# Fitting an antibody to ribosomal protein bS18

How does an antibody hold a surface that mixes long, charged side chains with very small ones? This site on the bacterial small ribosomal subunit protein bS18 sets arginines and aspartates beside alanine, proline and glycine. Charged groups are costly to take out of water without a partner, while small residues offer little to grip.

The target sequence is: MRSRHLTDKKQAKRPNPLDAAGITHIDYKDTDLLRRFLSDRGKIRSRRVTRVTAQQQRELARAIKNAREMALIPYASAPR

The starting antibody Fv is: VH: EVTLKESGPALVKPTQTLTLTCTFSGFSLSAGGVAVGWIRQPPGKALEWLANILGSDKKFYNPSLKNRLTISKDTSKNQVVLTMTNMDPVDTATYYCARLYTLRYDVWGQGTMVTVSS VL: DIQMTQSPSSLSASVGDRVTITCLASEDIILNLAWYQQKPGKAPKLLIYAADNLESGVPSRFSGSGSGTDYTLTISSLQPEDFATYYCQQLFDLPYTFGGGTKVEIK

In silico complex, binder last:
């Protein structure tokens, strides 16, 4: 979502979904939140779609990894 | 128990400024993933989101209201205040405050009806 | 702004009927959809969040489904207390817009 000059200007006027909701910590146990950032194949959606910061994207990735290891959400794989 | 209650005038004349207070209890606005917002509903019509305020004091407004809105908080009183300028009869509605918890409005006040007429 | 289109605007059904209400978003909202119930003179009550998660204390006859732009609220066996107006709301992008509502009347 936010990128270099042109894309950053457009997305700077539109707060990302986590910031707008005041979500500062991404809990791996909050699977309904995490699902909103996964594709139907279980991969983390790109930042263009999620519109989160690079730091938030890394936090999402860590939370999703932890949720998968705790068997709270499935691993990313080919569709079945 | 989480509660919110709206207070303010029931009648406002056109061009006047409306000030509404939301008094809440049972939660802290400083908790992550929590905000207080205002939503209104004209009689017989759909709901319209107005504004949110976060514990960090970040504020978000419906852009359709042309900077008529100001939201603020008083953490010592567990209150959120909405100010709406230049009121018009089309702004006649029930005004709700509600808690935004992890991307959902899970608890609502009972609402306060505000009528704008001469 | 993301436009939310609800259908039908009203319906009548008998106790015990399966009721389905749809909500169409003008763009992909990625499961960021809530359903509310509102009875006359009362505040809205949250039923479903994140498209398909049942809010605590809400009867299991309510369920949500959908993805992308198309979302559905289902009442599996309509009860007399379910007479109300139902609203969807997207929480993907500001302003957080609502659907126009579906009034459910019991025959």
């Amino acid at each position: 979502m936010r990128s270099r000059h042109l894309t950053d200007k457009k997305q700077a006027k539109r707060p990302n979904p986590l910031d707008a909701a005041g979500i500062t910590h991404i809990d791996y146990k909050d699977t309904d939140l995490l699902r909103r950032f996964l594709s139907d194949r279980g991969k983390i959606r790109s930042r263009r779609v999620t519109r989160v910061t690079a730091q938030q994207q890394r936090e999402l990735a860590r939370a999703i990894k932890n949720a998968r290891e705790m068997a709270l959400i499935p691993y990313a794989s080919a569709p079945r | 128990e989480v509660t919110l209650k709206e207070s303010g005038p029931a009648l406002v004349k056109p061009t006047q400024t409306l000030t509404l207070t939301c008094t809440f209890s049972g939660f802290s606005l400083s908790a992550g993933g929590v905000a207080v917002g205002w939503i209104r509903q004209p009689p017989g019509k759909a709901l319209e989101w107005l504004a949110n305020i976060l514990g960090s004091d970040k504020k978000f407004y419906n852009p359709s209201l042309k900077n008529r809105l100001t939201i603020s908080k008083d953490t010592s009183k567990n209150q959120v205040v909405l100010t709406m300028t230049n009121m018009d009869p089309v702004d006649t509605a029930t005004y709700y405050c509600a808690r935004l918890y992890t991307l959902r409005y899970d608890v609502w006040g009972q609402g306060t009806m505000v009528t704008v007429s001469s | 702004d993301i436009q939310m289109t609800q259908s039908p605007s009203s319906l009548s059904a008998s106790v015990g009927d399966r009721v389905t209400i749809t909500c169409l978003a003008s763009e992909d909202i990625i499961l960021n959809l809530a359903w509310y119930q509102q009875k006359p003179g009362k505040a809205p009550k949250l039923l479903i969040y994140a498209a398909d998660n049942l809010e605590s204390g809400v009867p299991s006859r309510f369920s949500g489904s959908g993805s992308g732009t198309d979302y559905t609220l289902t009442i599996s066996s309509l009860q007399p207390e379910d007479f109300a107006t139902y609203y969807c709301q997207q929480l993907f992008d500001l302003p957080y817009t609502f659907g126009g509502g579906t009034k459910v009347e019991i025959k």

HC and LC mark the binder's heavy and light chains, and numbering is sequential along each chain shown. All structures and binding effects here come from computation, and none has been measured.

## 1. LC position 92

Would we expect F to W at position 92 of the LC to weaken binding relative to the start, our first running best? No, comparable binding is predicted.

In CDR-L3, phenylalanine lies against target R51 and hydrogen-bonds to it through the backbone. Tryptophan instead meets target P17, F37 and T50. The larger ring apparently trades one set of contacts for another of similar worth, and phenylalanine stays.

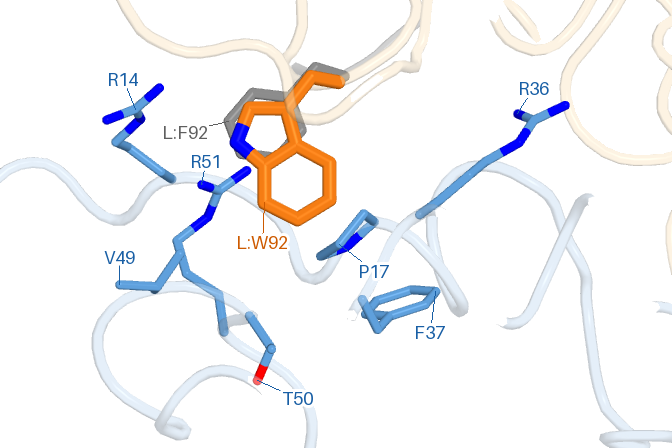
F to W at LC position 92 near target P17, F37, T50 and R51, with the old side chain gray, the new one orange and target residues blue. Dashes in these pictures mark polar contacts in a single prediction; the text counts only contacts that most of the models share.

## 2. LC position 96

Is the antibody predicted to be a worse binder after Y to I at position 96 of the LC? Yes, it is predicted to bind far worse.

This CDR-L3 tyrosine only grazes target A20 and A21, which hardly explains so large a loss. The candidate cannot be placed reliably on the target, so we can only suspect that the ring supports the surrounding loops.

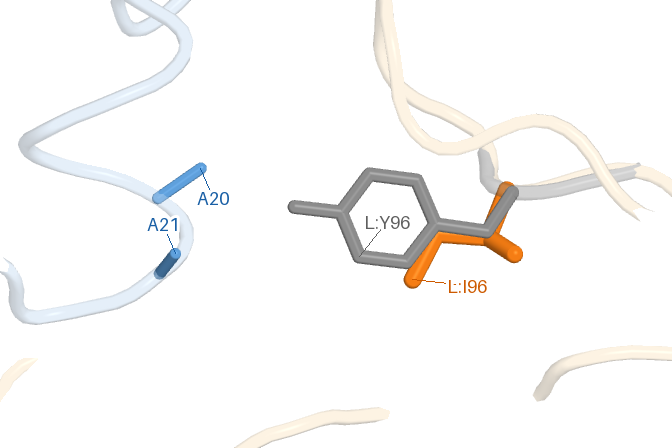
Y to I at LC position 96, overlaid on the earlier pose beside target A20 and A21.

## 3. LC positions 50 and 92

What happens to computed affinity with A to D at position 50 and F to N at position 92, both in the LC? Predicted affinity falls steeply.

LC A50, in CDR-L2, lightly touches target D32, R35 and R36. Aspartate there might repel D32, while asparagine removes the ring that meets target R51. With no dependable structure for the pair, we cannot divide the blame.

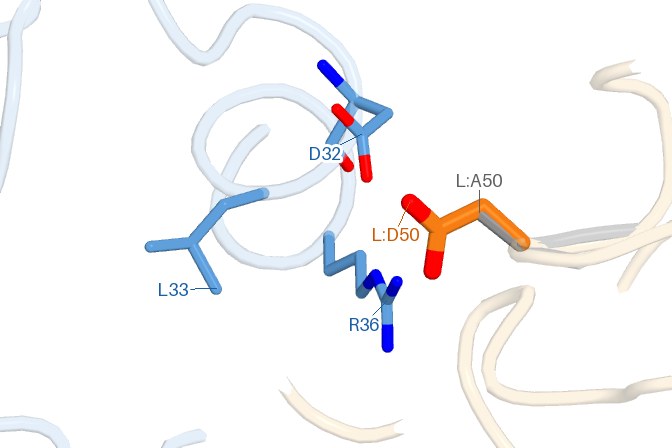
A to D at LC position 50, overlaid on the earlier pose beside target D32, L33 and R36.

## 4. LC position 50

Is A to Q at position 50 of the LC, on its own, expected to bind less well than the running best? Yes, weaker binding is predicted.

Glutamine is neutral, so charge cannot be the whole story here. Its placement is uncertain, but both replacements are larger and more polar than alanine, which suggests limited room beside target D32 and R36.

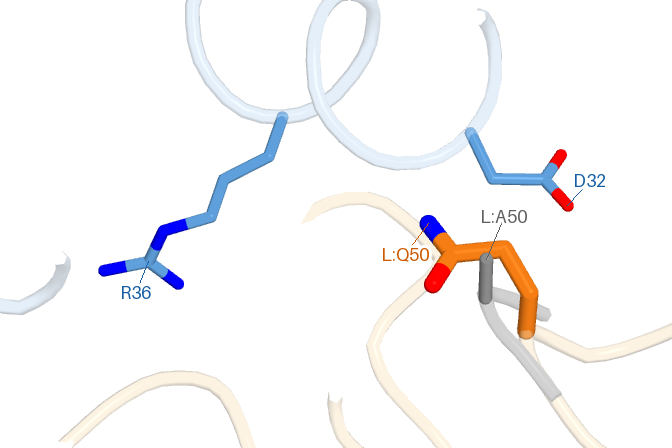
A to Q at LC position 50, with target D32 and R36.

## 5. HC position 52 and LC position 96

Does predicted binding suffer after N to M at HC position 52 and Y to N at LC position 96? Yes, modelled binding is much worse.

HC N52, in CDR-H2, brushes target A20, as does the LC tyrosine. No trustworthy arrangement emerges for the candidate. Losing the tyrosine may be enough to explain the drop, leaving methionine's effect unknown.

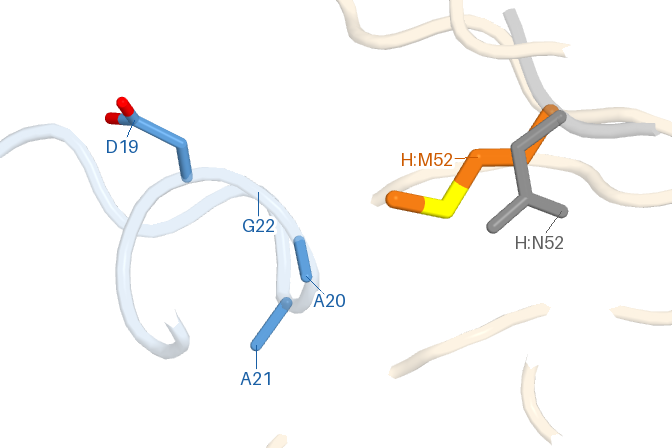
N to M at HC position 52, with target D19, A20, A21 and G22.

## 6. LC positions 32 and 96

How does modelled affinity respond to N to S at position 32 and Y to F at position 96 of the LC? Predicted affinity falls.

LC N32, in CDR-L1, hydrogen-bonds to target R36, and serine may be too short to do so. Phenylalanine meanwhile drops the tyrosine's hydroxyl. The new contacts are unresolved, and either mutation could be responsible.

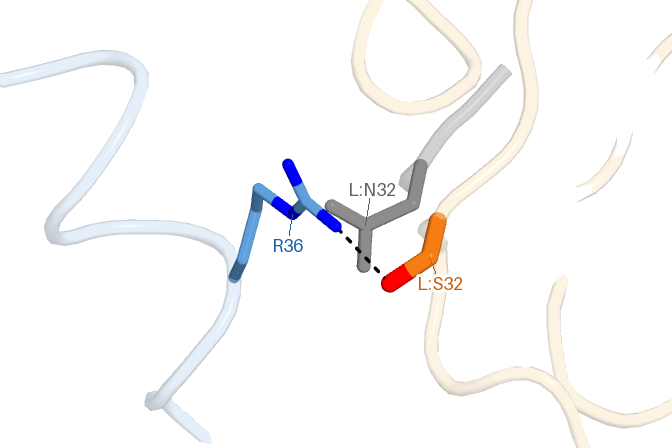
N to S at LC position 32, with target R36.

## 7. LC position 96

Would you expect Y to R at position 96 of the LC to bind less well than the running best? Yes, far weaker binding is predicted.

The target's A20 and A21 offer no counter-charge to arginine. A stranded positive charge could therefore add to the cost of losing the ring, although no reliable pose is available to check this.

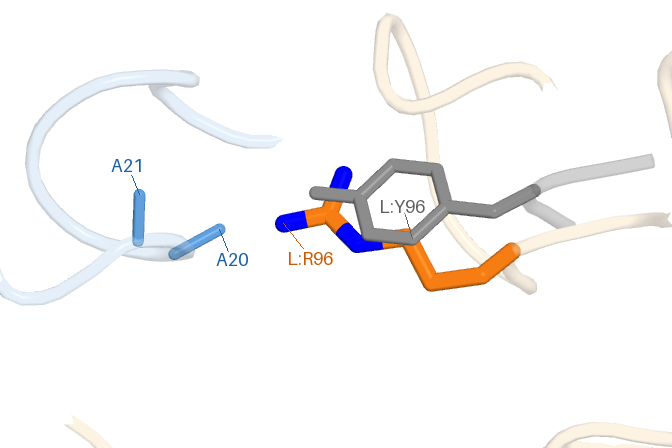
Y to R at LC position 96, with target A20 and A21.

## 8. LC position 30

Is computed binding worse after I to L at position 30 of the LC? No, it is predicted to be better, and this candidate becomes the running best.

In CDR-L1, isoleucine rests against target R36, R45 and V49. Leucine keeps the latter two, while LC L31 takes up R36 and LC F92 gains target P17. Moving the side chain's branch away from the backbone seems to let the neighbours settle more closely.

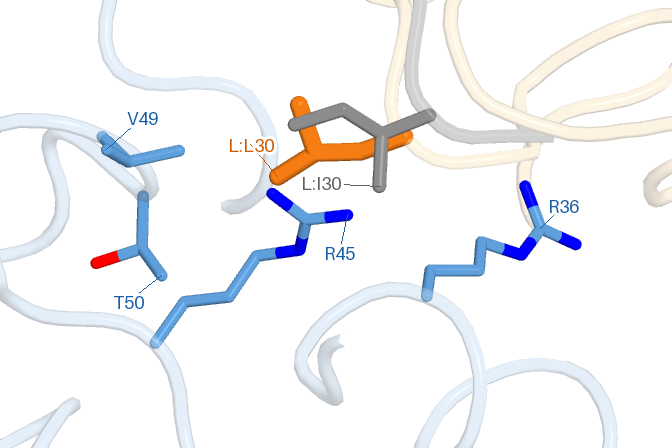
I to L at LC position 30, with target R36, R45, V49 and T50.

## 9. HC position 104

What does R to H at position 104 of the HC do to modelled affinity? Predicted affinity holds steady.

This CDR-H3 arginine has no consistent contact with the target, and histidine only skims target R36. Neither appears to contribute much directly, and the running best keeps arginine.

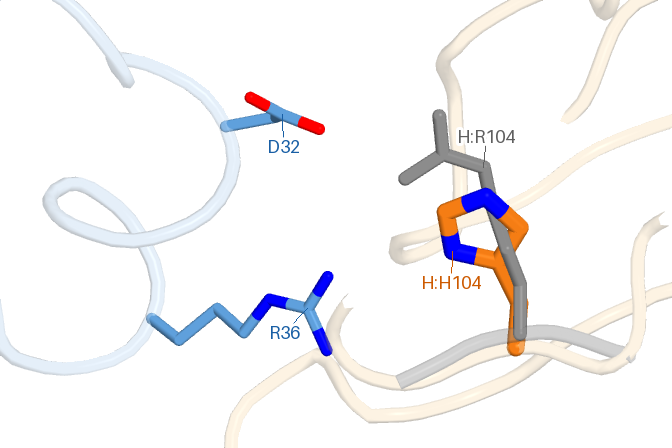
R to H at HC position 104, with target D32 and R36.

## 10. LC position 96

Should we expect Y to F at position 96 of the LC, by itself, to weaken binding? Yes, a large loss is predicted.

Phenylalanine sits against target A20, which tyrosine only grazes. HC N52 gains a hydrogen bond to that alanine's backbone, and HC F60 and HC L103 reach target D19 and P17, respectively. Yet LC D28 loses its salt bridge to target R45, and LC F92 leaves target P17. The hydroxyl may help position the two chains, and added contacts evidently need not mean a better fit.

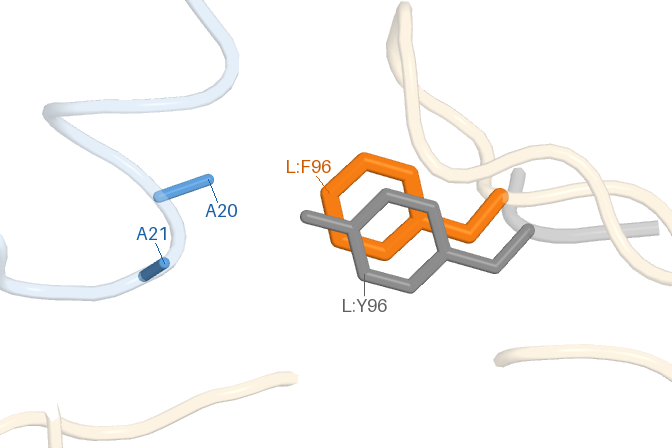
Y to F at LC position 96, with target A20 and A21.

## 11. HC position 60 and LC position 96

Are F to E at HC position 60 and Y to Q at LC position 96 expected to make a poorer binder? Yes, computed binding is far poorer.

HC F60, in CDR-H2, covers target A20 in the running best. The pair replaces two rings near this nonpolar spot with flexible polar side chains, plausibly a poor match. The resulting pose is uncertain, and glutamate's share cannot be isolated.

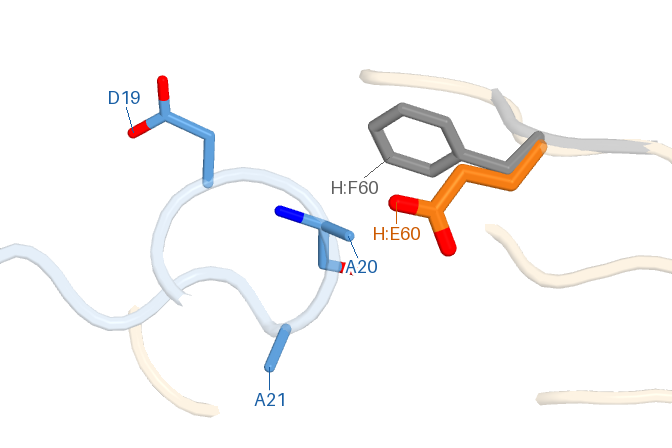
F to E at HC position 60, overlaid on the earlier pose beside target D19, A20 and A21.

## 12. LC positions 31 and 49

Where does computed affinity go with L to K at position 31 and Y to K at position 49 of the LC? Predicted affinity drops.

LC L31 lies along target R35 and R36, whereas lysine scarcely reaches R36. At framework position 49, light contact with target D32 and R36 shrinks to D32 alone. LC N53 gains a hydrogen bond and packing with D32, but lost nonpolar contact and positive charge near arginines probably outweigh them.

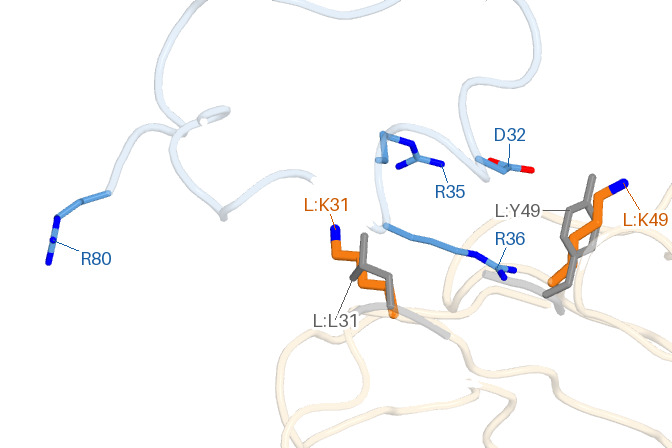
L to K at LC position 31 and Y to K at LC position 49, with target D32, R35, R36 and R80.

## 13. HC position 100 and LC position 53

Is weaker binding predicted for L to F at HC position 100 with N to R at LC position 53? No, better binding is predicted, and both mutations enter the running best.

In CDR-H3, phenylalanine keeps leucine's contact with target A21. In CDR-L2, asparagine hardly meets target D32 and R35, but arginine lies against both and forms a salt bridge with D32, despite R35's nearby positive charge. The LC A50 backbone also gains a hydrogen bond to target R35, and LC D93 settles against target R14. The salt bridge is an attractive explanation, but neither mutation is tested alone.

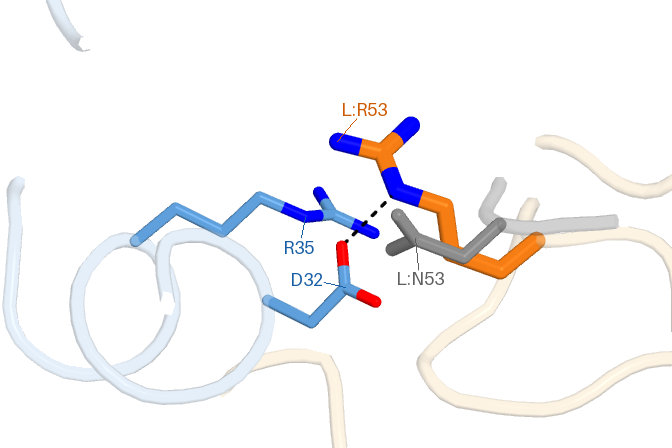
N to R at LC position 53, with target D32 and R35.

## 14. LC position 96

Is Y to T at position 96 of the LC expected to leave a worse binder than the running best? Yes, it is predicted to be far worse.

Threonine has a hydroxyl but lacks tyrosine's reach toward target A20 and A21. No convincing complex emerges, though the result suggests that a hydroxyl needs the ring to position it.

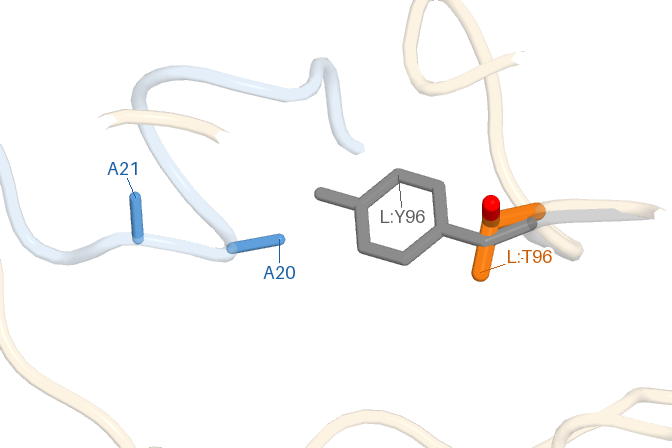
Y to T at LC position 96, with target A20 and A21.

## 15. LC positions 93 and 94

How does modelled affinity change with D to Y at position 93 and L to K at position 94 of the LC? Predicted affinity falls sharply.

In CDR-L3, aspartate forms salt bridges with target R14 and R51, and leucine covers target P15 and A20. Tyrosine cannot supply that negative charge, and lysine adds a positive one near arginines. Either could hurt, but the candidate's contacts remain undetermined.

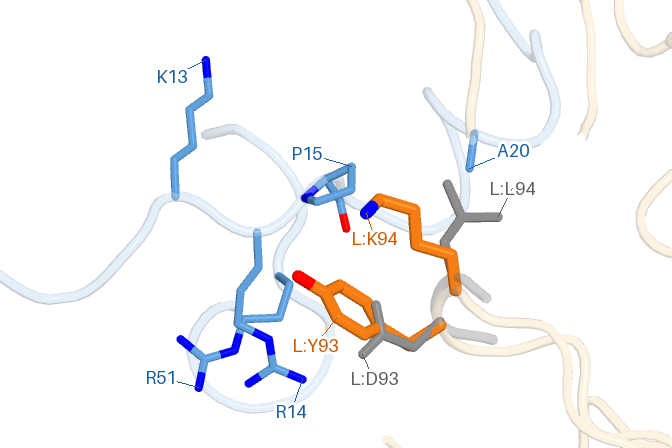
D to Y at LC position 93 and L to K at LC position 94, with target R14, P15, A20 and R51.

## 16. LC positions 30 and 31

Would you expect L to Y at position 30 and L to D at position 31 of the LC to weaken binding? Yes, much weaker binding is predicted.

Tyrosine keeps target R45 and V49 but loses T50. Aspartate gives up packing against target R35 and R36 for salt bridges with R45 and R80, close to the like charge of target D40.

The antibody also shifts. LC F92 gains a backbone hydrogen bond to target R51, but HC L103, LC D28 and LC A50 lose their respective contacts with target I23, R45 and R35. The new salt bridges apparently cannot repay this disruption.

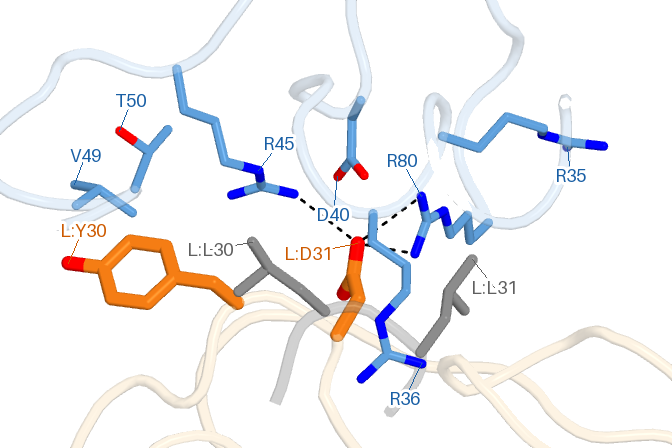
L to Y at LC position 30 and L to D at LC position 31, with target R35, R36, D40, R45, V49 and R80.

## What does this target want from a binder?

The best design overall is candidate 13, which carries I to L at LC position 30, N to R at LC position 53 and L to F at HC position 100. It is predicted to bind far better than the start, with moderate confidence in the modelled interface.

Its sequence is: VH: EVTLKESGPALVKPTQTLTLTCTFSGFSLSAGGVAVGWIRQPPGKALEWLANILGSDKKFYNPSLKNRLTISKDTSKNQVVLTMTNMDPVDTATYYCARFYTLRYDVWGQGTMVTVSS VL: DIQMTQSPSSLSASVGDRVTITCLASEDILLNLAWYQQKPGKAPKLLIYAADRLESGVPSRFSGSGSGTDYTLTISSLQPEDFATYYCQQLFDLPYTFGGGTKVEIK

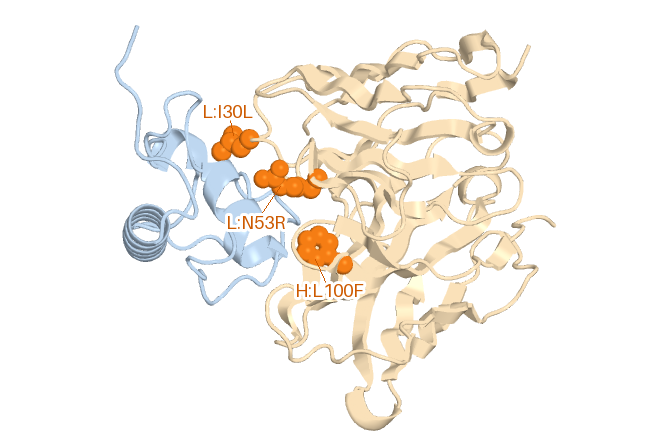
The whole final complex, with the target pale blue, the binder pale orange and side chains that differ from the start as orange spheres.

The predictions favor meeting the target's arginines with both charge and packing. Acidic LC E27 pairs with target R14, LC D28 with R45, LC D52 with R35, and LC D93 with R14 and R51. Leucines at LC 30 and 31 and an aromatic ring at LC 92 supply nonpolar contact. LC N32 hydrogen-bonds to target R36, while LC Y49 and LC R53 meet target D32.

Over the target's stretch from P15 to I23, the predictions favor hydrophobic cover from LC L94 and from HC L54, F60, F100 and L103, with a backbone hydrogen bond between HC G33 and target G22. Several of these roles rest on modelled contacts alone. The clearest preference is for tyrosine at LC 96, where even phenylalanine fares badly despite the tyrosine's slight contact.

The predictions argue against replacing that tyrosine or putting a larger polar residue at LC 50. Judging from paired mutations, they also disfavor removing the acid at LC 93 and exchanging packed hydrophobic residues for charged ones, even when a new salt bridge is on offer.